Mutating a nanobody against a NUDIX domain-containing protein

Our target was a NUDIX domain-containing protein from Paracoccaceae: MPQPDPAIRPRPGAHLQYAALCWRLKAGRVEVLLITSRETGRWLIPRGWPMAGHSPPETARIEAWEEAGVCGTAGSDCIGVYSYAKGRAPESLRLCQVQVYPLAVSRLAKTFPEQHQRRRKWFTPRKAARKVANEGLAALLDRFDPFASPLERATPLETAPPEGHFRISPGTESAHDPL

Our starting binder was this nanobody, numbered sequentially rather than by an antibody scheme: EVQLVESGGGLVQPGGSLRLSCAASGRTFDIDVMAWYRQAPGKGRELVAGIFSDGLTKYADSVKGRFTISRDNAKNTLYLQMNSLRPEDTAVYYCVADDFVSDGDDDDGDPGKGYWGQGTLVTVSS

In silico complex, binder last:
């Protein structure tokens, strides 16, 4: 299996998570689903640790159901990454890198594991970007386009560098640092 | 509307096995996720296992390797095979199916009711 796109590789020393950017069309407009964190009530997207025996899109799909009651179809390609620091004390902070997968929502369940611990709400992408505190997640939400073609995102030949970018399968643009 | 009927609970010794069944009837062709929850005396409900219509599964850490969730979409029946049972598995077990909320705006953060069975008691004691 080919290596993942370098722009979505985990940073050295970072703990990996997978997340679902849950989206729908409502009256022709794209909306994204945010949930609140369990302890501080801050807006974010469903995410969690890798699960043994499950692919990254499967993990994102399971987390979206557990945390938001989302049922739908997860895309197979990561659409972006962001990072955050996890921990209660400065000396115990750990860097987490979150790889984000799109999830087209077909329905919302009324009963799901964390239904009493989290709120969920639909926002336009721009409004969602203003609701989240993490700037990397905000940028990802603000630029989100669920209809972008994987082939068109695959770094057209004239824009990919010979070694770094042009060795690339569809959907790549290398970044010096993860998003 | 969906009706759920659990069966298969009972008294079993530690290390034993039970198989729970949940028959779903009514409007069942749109059910994507079915799940087993349990509630031990004096505790809240917790997820035991969930299964999507395409067979993707999720287990609570406390039951991984001992319990197997499965479903028969043609019969609209959910199963839970419980092996290597422990006293801490004692609980009322509930079958749950997702129900649909309306198409979005009236569901902002408001938990609704899913379709729940009546529950079946599993008691594990020596």
């Amino acid at each position: 299996m080919p290596q993942p796109d370098p722009a979505i590789r985990p940073r050295p020393g970072a703990h990996l998570q997978y997340a679902a950017l849950c989206w729908r069309l409502k009256a022709g407009r794209v909306e994204v689903l945010l949930i609140t964190s369990r302890e501080t009530g801050r807006w974010l997207i469903p995410r969690g640790w890798p699960m043994a025996g499950h692919s990254p899109p499967e993990t994102a799909r399971i987390e979206a159901w557990e945390e938001a009651g989302v049922c739908g179809t997860a895309g197979s390609d990561c659409i972006g990454v962001y990072s955050y620091a996890k921990g209660r004390a400065p000396e115990s902070l750990r860097l987490c890198q979150v790889q984000v997968y799109p999830l087209a929502v077909s329905r919302l369940a009324k009963t799901f594991p964390e239904q009493h611990q989290r709120r969920r709400k639909w926002f336009t992408p721009r409004k969602a970007a203003r609701k989240v505190a993490n700037e990397g997640l905000a940028a990802l939400l603000d630029r989100f386009d669920p209809f972008a073609s994987p082939l068109e995102r695959a770094t057209p030949l004239e824009t990919a560098p010979p070694e770094g970018h042009f060795r690339i399968s569809p959907g790549t643009e290398s970044a010096h640092d993860p998003l | 509307e969906v009706q759920l009927v659990e069966s298969g609970g009972g008294l079993v010794q530690p290390g034993g096995s039970l198989r729970l069944s949940c028959a779903a009837s009514g409007r069942t062709f749109d059910i994507d996720v079915m799940a087993w929850y349990r509630q031990a005396p004096g505790k809240g409900r917790e997820l035991v296992a969930g299964i999507f219509s395409d067979g993707l599964t999720k287990y609570a850490d406390s039951v991984k390797g001992r319990f197997t969730i499965s479903r028969d979409n043609a019969k609209n029946t959910l199963y839970l095979q419980m092996n290597s049972l422990r006293p801490e598995d004692t609980a009322v077990y509930y079958c749950v199916a997702d129900d649909f909320v309306s198409d979005g705006d009236d569901d902002d953060g408001d938990p609704g009711k899913g379709y729940w069975g009546q529950g079946t008691l599993v008691t594990v004691s020596s």

The structures were computed and nothing was measured, so take every effect on binding as a prediction.

The first candidate was D54Q+V101Y. In the parent, meaning the best design so far, D54 in CDR2 formed a salt bridge with target R61, and V101 in CDR3 lay against target L108 and K110. The pair was predicted to be highly detrimental to binding. No reliable pose emerged, so we could not tell whether the lost charge or the added bulk was responsible.

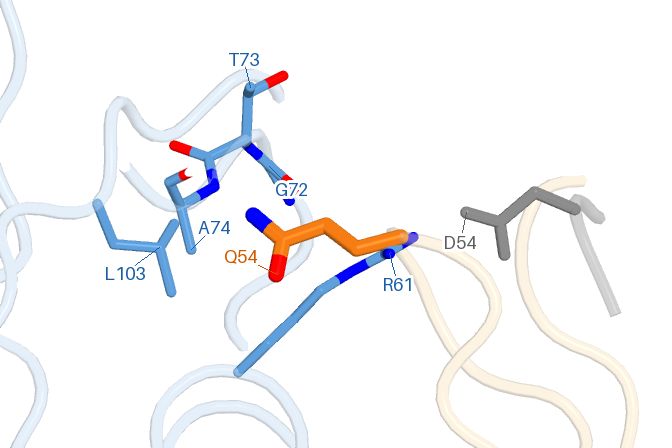
D54Q overlaid on the parent's pose near target R61, with the old side chain gray, the new one orange and target residues blue. Here and below, any dashes link polar atoms that lie close in one sampled model; some don't hold up in repeat predictions, and the text doesn't count them.

Next came D99Q, at a CDR3 aspartate that formed a salt bridge with target K110. Its predicted engagement of the target was comparable to the parent's, and the parent stayed. Glutamine still rested against K110, and binder P111 picked up target F112, which may have offset the missing charge.

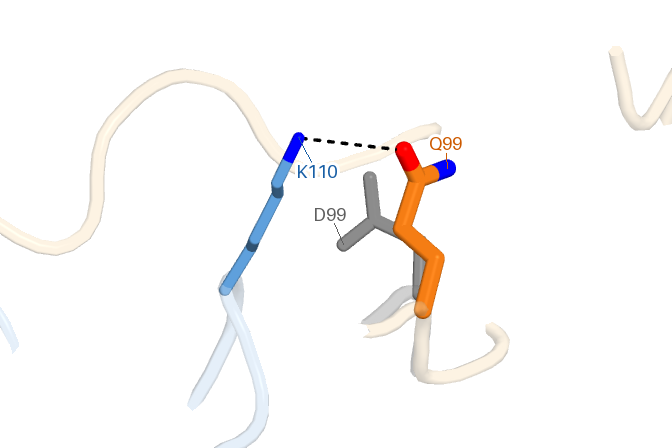
D99Q beside target K110.

V33T+L56V changed a CDR1 valine touching target W65 and a CDR2 leucine lying across E58, R61 and I62 of the same target helix. This form performed far worse than the parent in the prediction. It could not be placed with confidence. Either added polarity or shorter reach might have spoiled the fit to the helix.

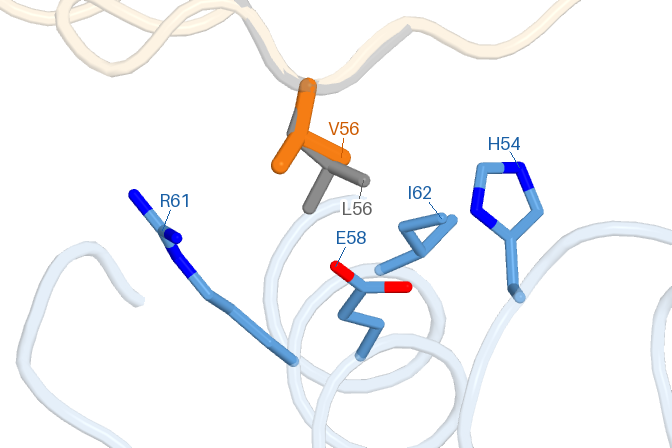
L56V overlaid on the parent's pose, with target H54, E58, R61 and I62.

F52Y added a hydroxyl to the CDR2 ring that covered target R61 and W65. This variant was expected to bind far more poorly. Perhaps the hydroxyl was buried without a partner, but there was no trustworthy pose to check.

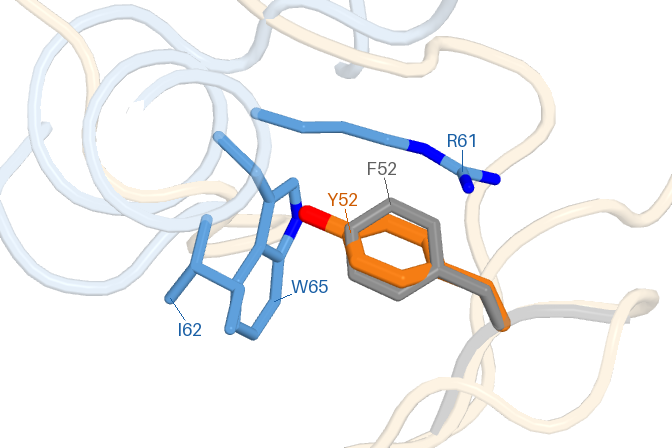
F52Y overlaid on the parent's pose, with target R61, I62 and W65.

K113D reversed the charge of a CDR3 residue that only grazed target K110 and T111. The computed strength of binding grew greatly, and this became the parent. The aspartate made equally little contact, but binder D99 gained a backbone-to-backbone hydrogen bond with target K110. Meanwhile, binder D98 left target A109, and binder D107 lost its salt bridge to target R120. An acid plausibly suited this lysine- and arginine-rich surface better than another positive charge.

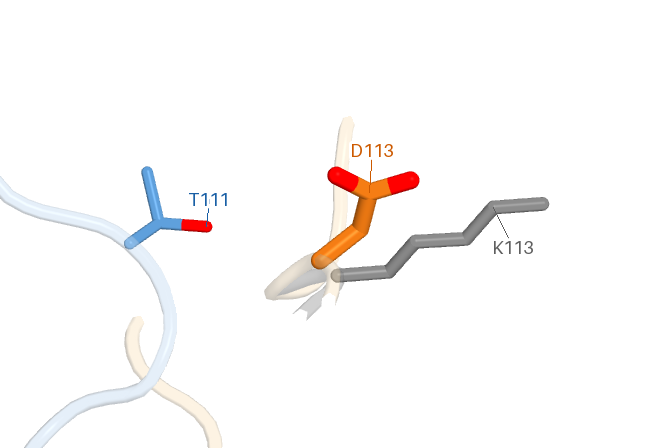
K113D beside target T111.

F100W+V101G altered neighbors in CDR3. F100 nestled among target C71, R107, L108 and A109, while V101 touched L108 and paired with its backbone. Adding these mutations was predicted to make binding much weaker. Tryptophan missed C71, glycine merely brushed target K110, and binder D99 lost its salt bridge. The larger ring, the more flexible backbone or both may have loosened the loop from the target strand.

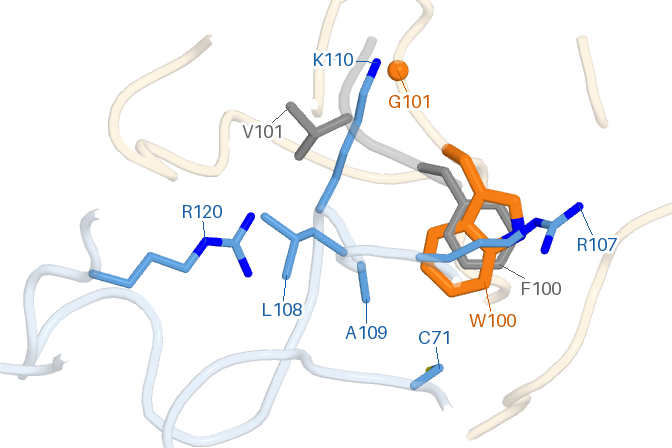
F100W+V101G with target C71, R107, L108, A109 and K110.

P111N replaced a CDR3 proline that leaned on target K110. The mutation was predicted to benefit binding, and it was carried forward alongside K113D. Asparagine only skimmed target K110 and R120, so the contacts did not explain the gain. Removing proline's backbone constraint may have let the loop settle.

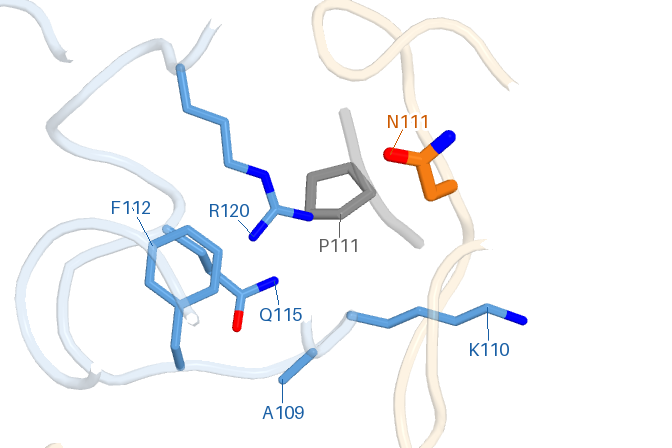
P111N near target K110, F112 and R120.

D99G removed a side chain that lay along target K110 and paired with its charge. Modeled engagement of the target was reduced relative to the parent. Only the hydrogen bond between the backbones survived. Since glutamine had been tolerated in an earlier parent, having a side chain here probably mattered more than having a charge.

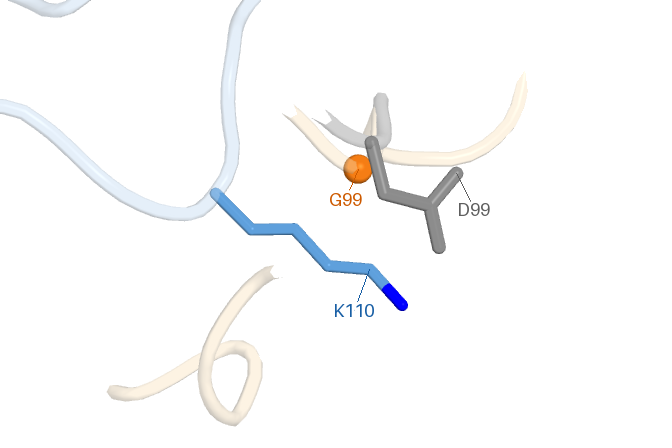
D99G beside target K110.

Then came K58N+D113P. K58 in CDR2 reached across target M51 and I62 to a salt bridge with E66, while binder D113 lightly touched target K110, T111 and Q115. This form fared far worse than the parent in the computation. Asparagine kept I62 and hydrogen-bonded to E66, but lost M51 and the salt bridge, and proline stayed peripheral. New contacts elsewhere, including framework Y37 on target P113, did not compensate. Losing the long lysine was a plausible cause, though proline also removed an acid and constrained CDR3.

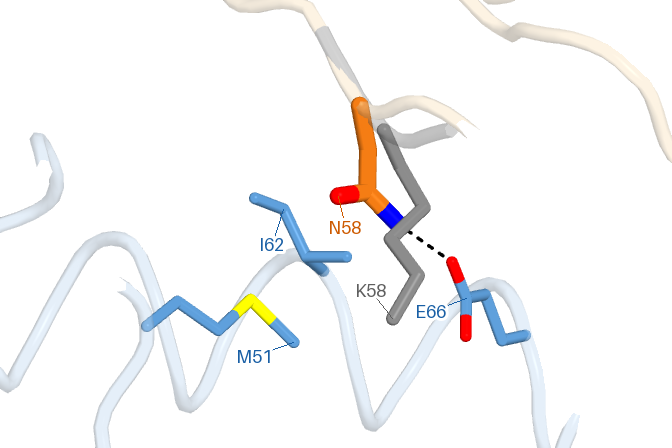
K58N with target M51, I62 and E66.

D107W put a large aromatic ring where a CDR3 aspartate met target K121. The variant was expected to bind far less well. Tryptophan scarcely reached target R120 and K121, and binder L56 lost touch with target H54, although binder N111 gained a hydrogen bond to R120. The loop had probably given up useful negative charge without burying the ring in return.

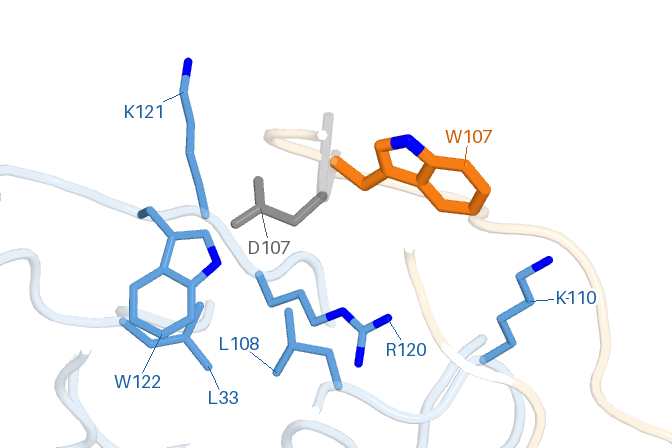
D107W near target L108, R120, K121 and W122.

F100L took away the ring seated among target C71, R107, L108 and A109. Predicted binding strength shrank sharply. Leucine found no lasting contact, and target R107 switched its salt bridge from binder D30 to D98. Hydrophobicity alone was apparently insufficient, and the site seemed to need phenylalanine's reach and flat shape.

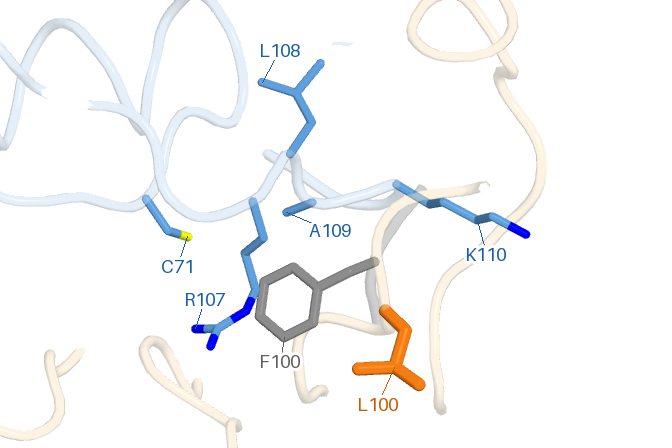
F100L with target C71, R107, L108 and A109.

D108W+D113E changed two CDR3 aspartates, the first resting on target K121 and the second at the fringe of target K110, T111 and Q115. Together they were expected to weaken binding greatly. Tryptophan held no stable contact, and glutamate only grazed K110 and T111. Losing an acid beside K121 looked the likelier cause, but neither mutation was tried alone.

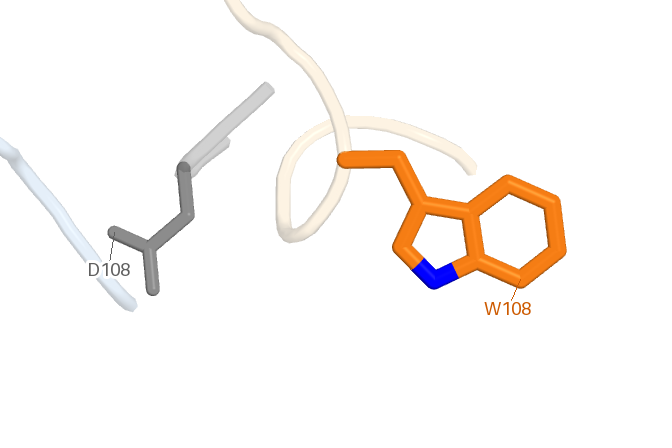
D108W, with the parent overlaid on the new pose and no target residue near enough to draw.

F52W+D113E enlarged the ring lying on target R61, I62 and W65, and lengthened that same peripheral aspartate. The combination was predicted to be beneficial for binding, and it became the parent. Tryptophan covered the same helix residues, and glutamate now hydrogen-bonded to target T111. Binder N111 gained a hydrogen bond to target R120, while binder L56 left target H54. A broader ring, a longer acid or both could have helped.

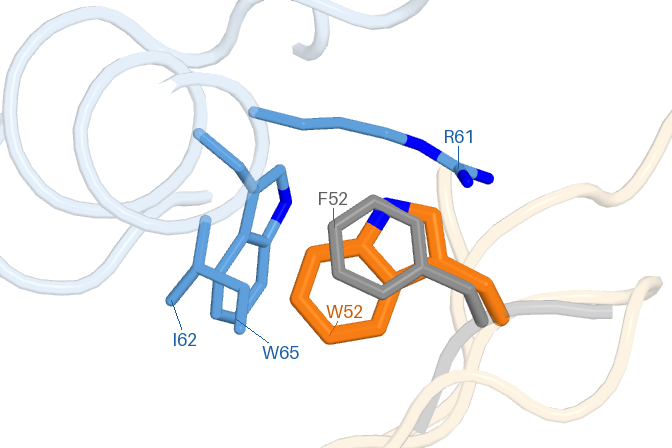
F52W with target R61, I62 and W65.

L56I moved the branch point of the leucine spanning target E58, R61 and I62. Predicted engagement fell far below the parent's. Isoleucine retained only I62, and binder W52 lost R61 as well. Branching next to the backbone seemed to fit this helix poorly, consistent with the earlier candidate containing L56V.

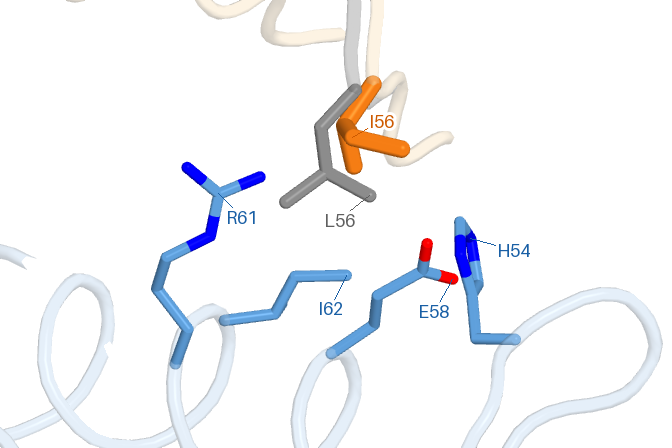
L56I with target H54, E58, R61 and I62.

D99Q+G114Y returned us to CDR3, where D99 held target K110 through both backbone and side chain, and G114 made a backbone hydrogen bond to target T111. This form was computed to perform far worse than the parent. No dependable pose was found. Because D99Q alone had been neutral, crowding by tyrosine was the likelier explanation, although the parent had changed since then.

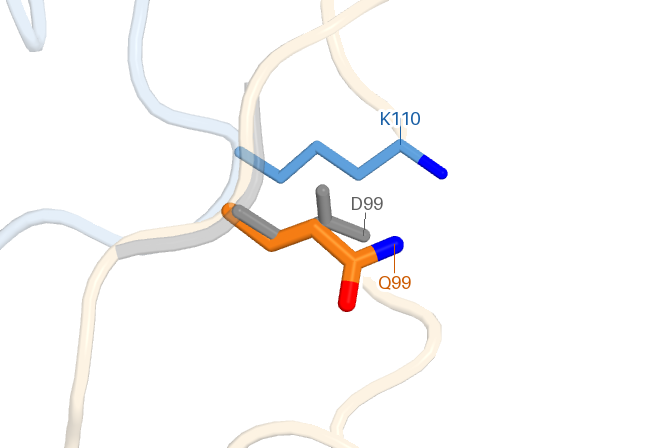
D99Q beside target K110.

L56H put a polar ring in place of the leucine on target E58, R61 and I62. The variant was predicted to bind far more weakly. Its placement was too uncertain to read contacts from, but histidine probably matched the nonpolar parts of those side chains poorly.

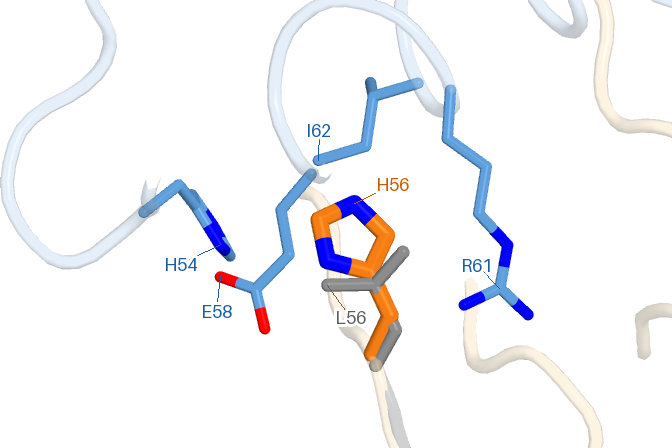
L56H overlaid on the parent's pose, with target H54, E58, R61 and I62.

The best design overall was F52W+P111N+K113E relative to the start, with a confidently modeled interface and far better predicted binding: EVQLVESGGGLVQPGGSLRLSCAASGRTFDIDVMAWYRQAPGKGRELVAGIWSDGLTKYADSVKGRFTISRDNAKNTLYLQMNSLRPEDTAVYYCVADDFVSDGDDDDGDNGEGYWGQGTLVTVSS

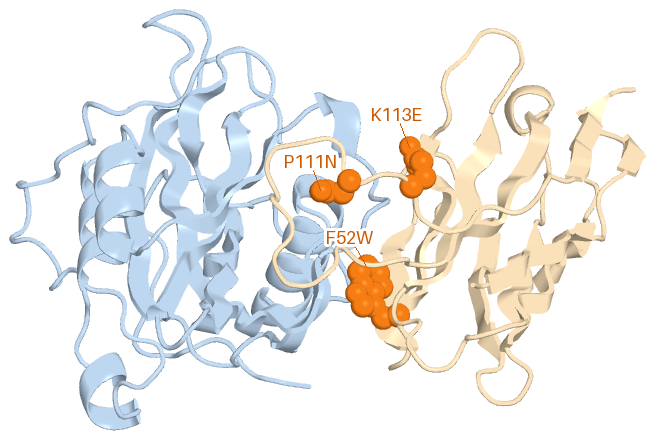
The whole final complex, with the target pale blue, the binder pale orange and side chains that differ from the start as orange spheres.

So what did this target want? On its helix from E58 to E66, the predictions favored a binder with tryptophan or phenylalanine at 52 and leucine at 56, supported by V33. Around them, binder D54 and K58 paired with the opposite charges of target R61 and E66.

Along target R107 to T111, they favored a CDR3 with phenylalanine at 100, backbone pairing through D99 and V101, and probably glycine at 114. Near the target's basic K110, R120 and K121, they favored binder acids at 107, 108 and 113, and asparagine over proline at 111.

The binder choices to avoid, by these predictions, were lysine at 113, tyrosine at 52, isoleucine or histidine at 56, glycine at 99, leucine at 100, and bulky rings in place of the acids at 107 and probably 108.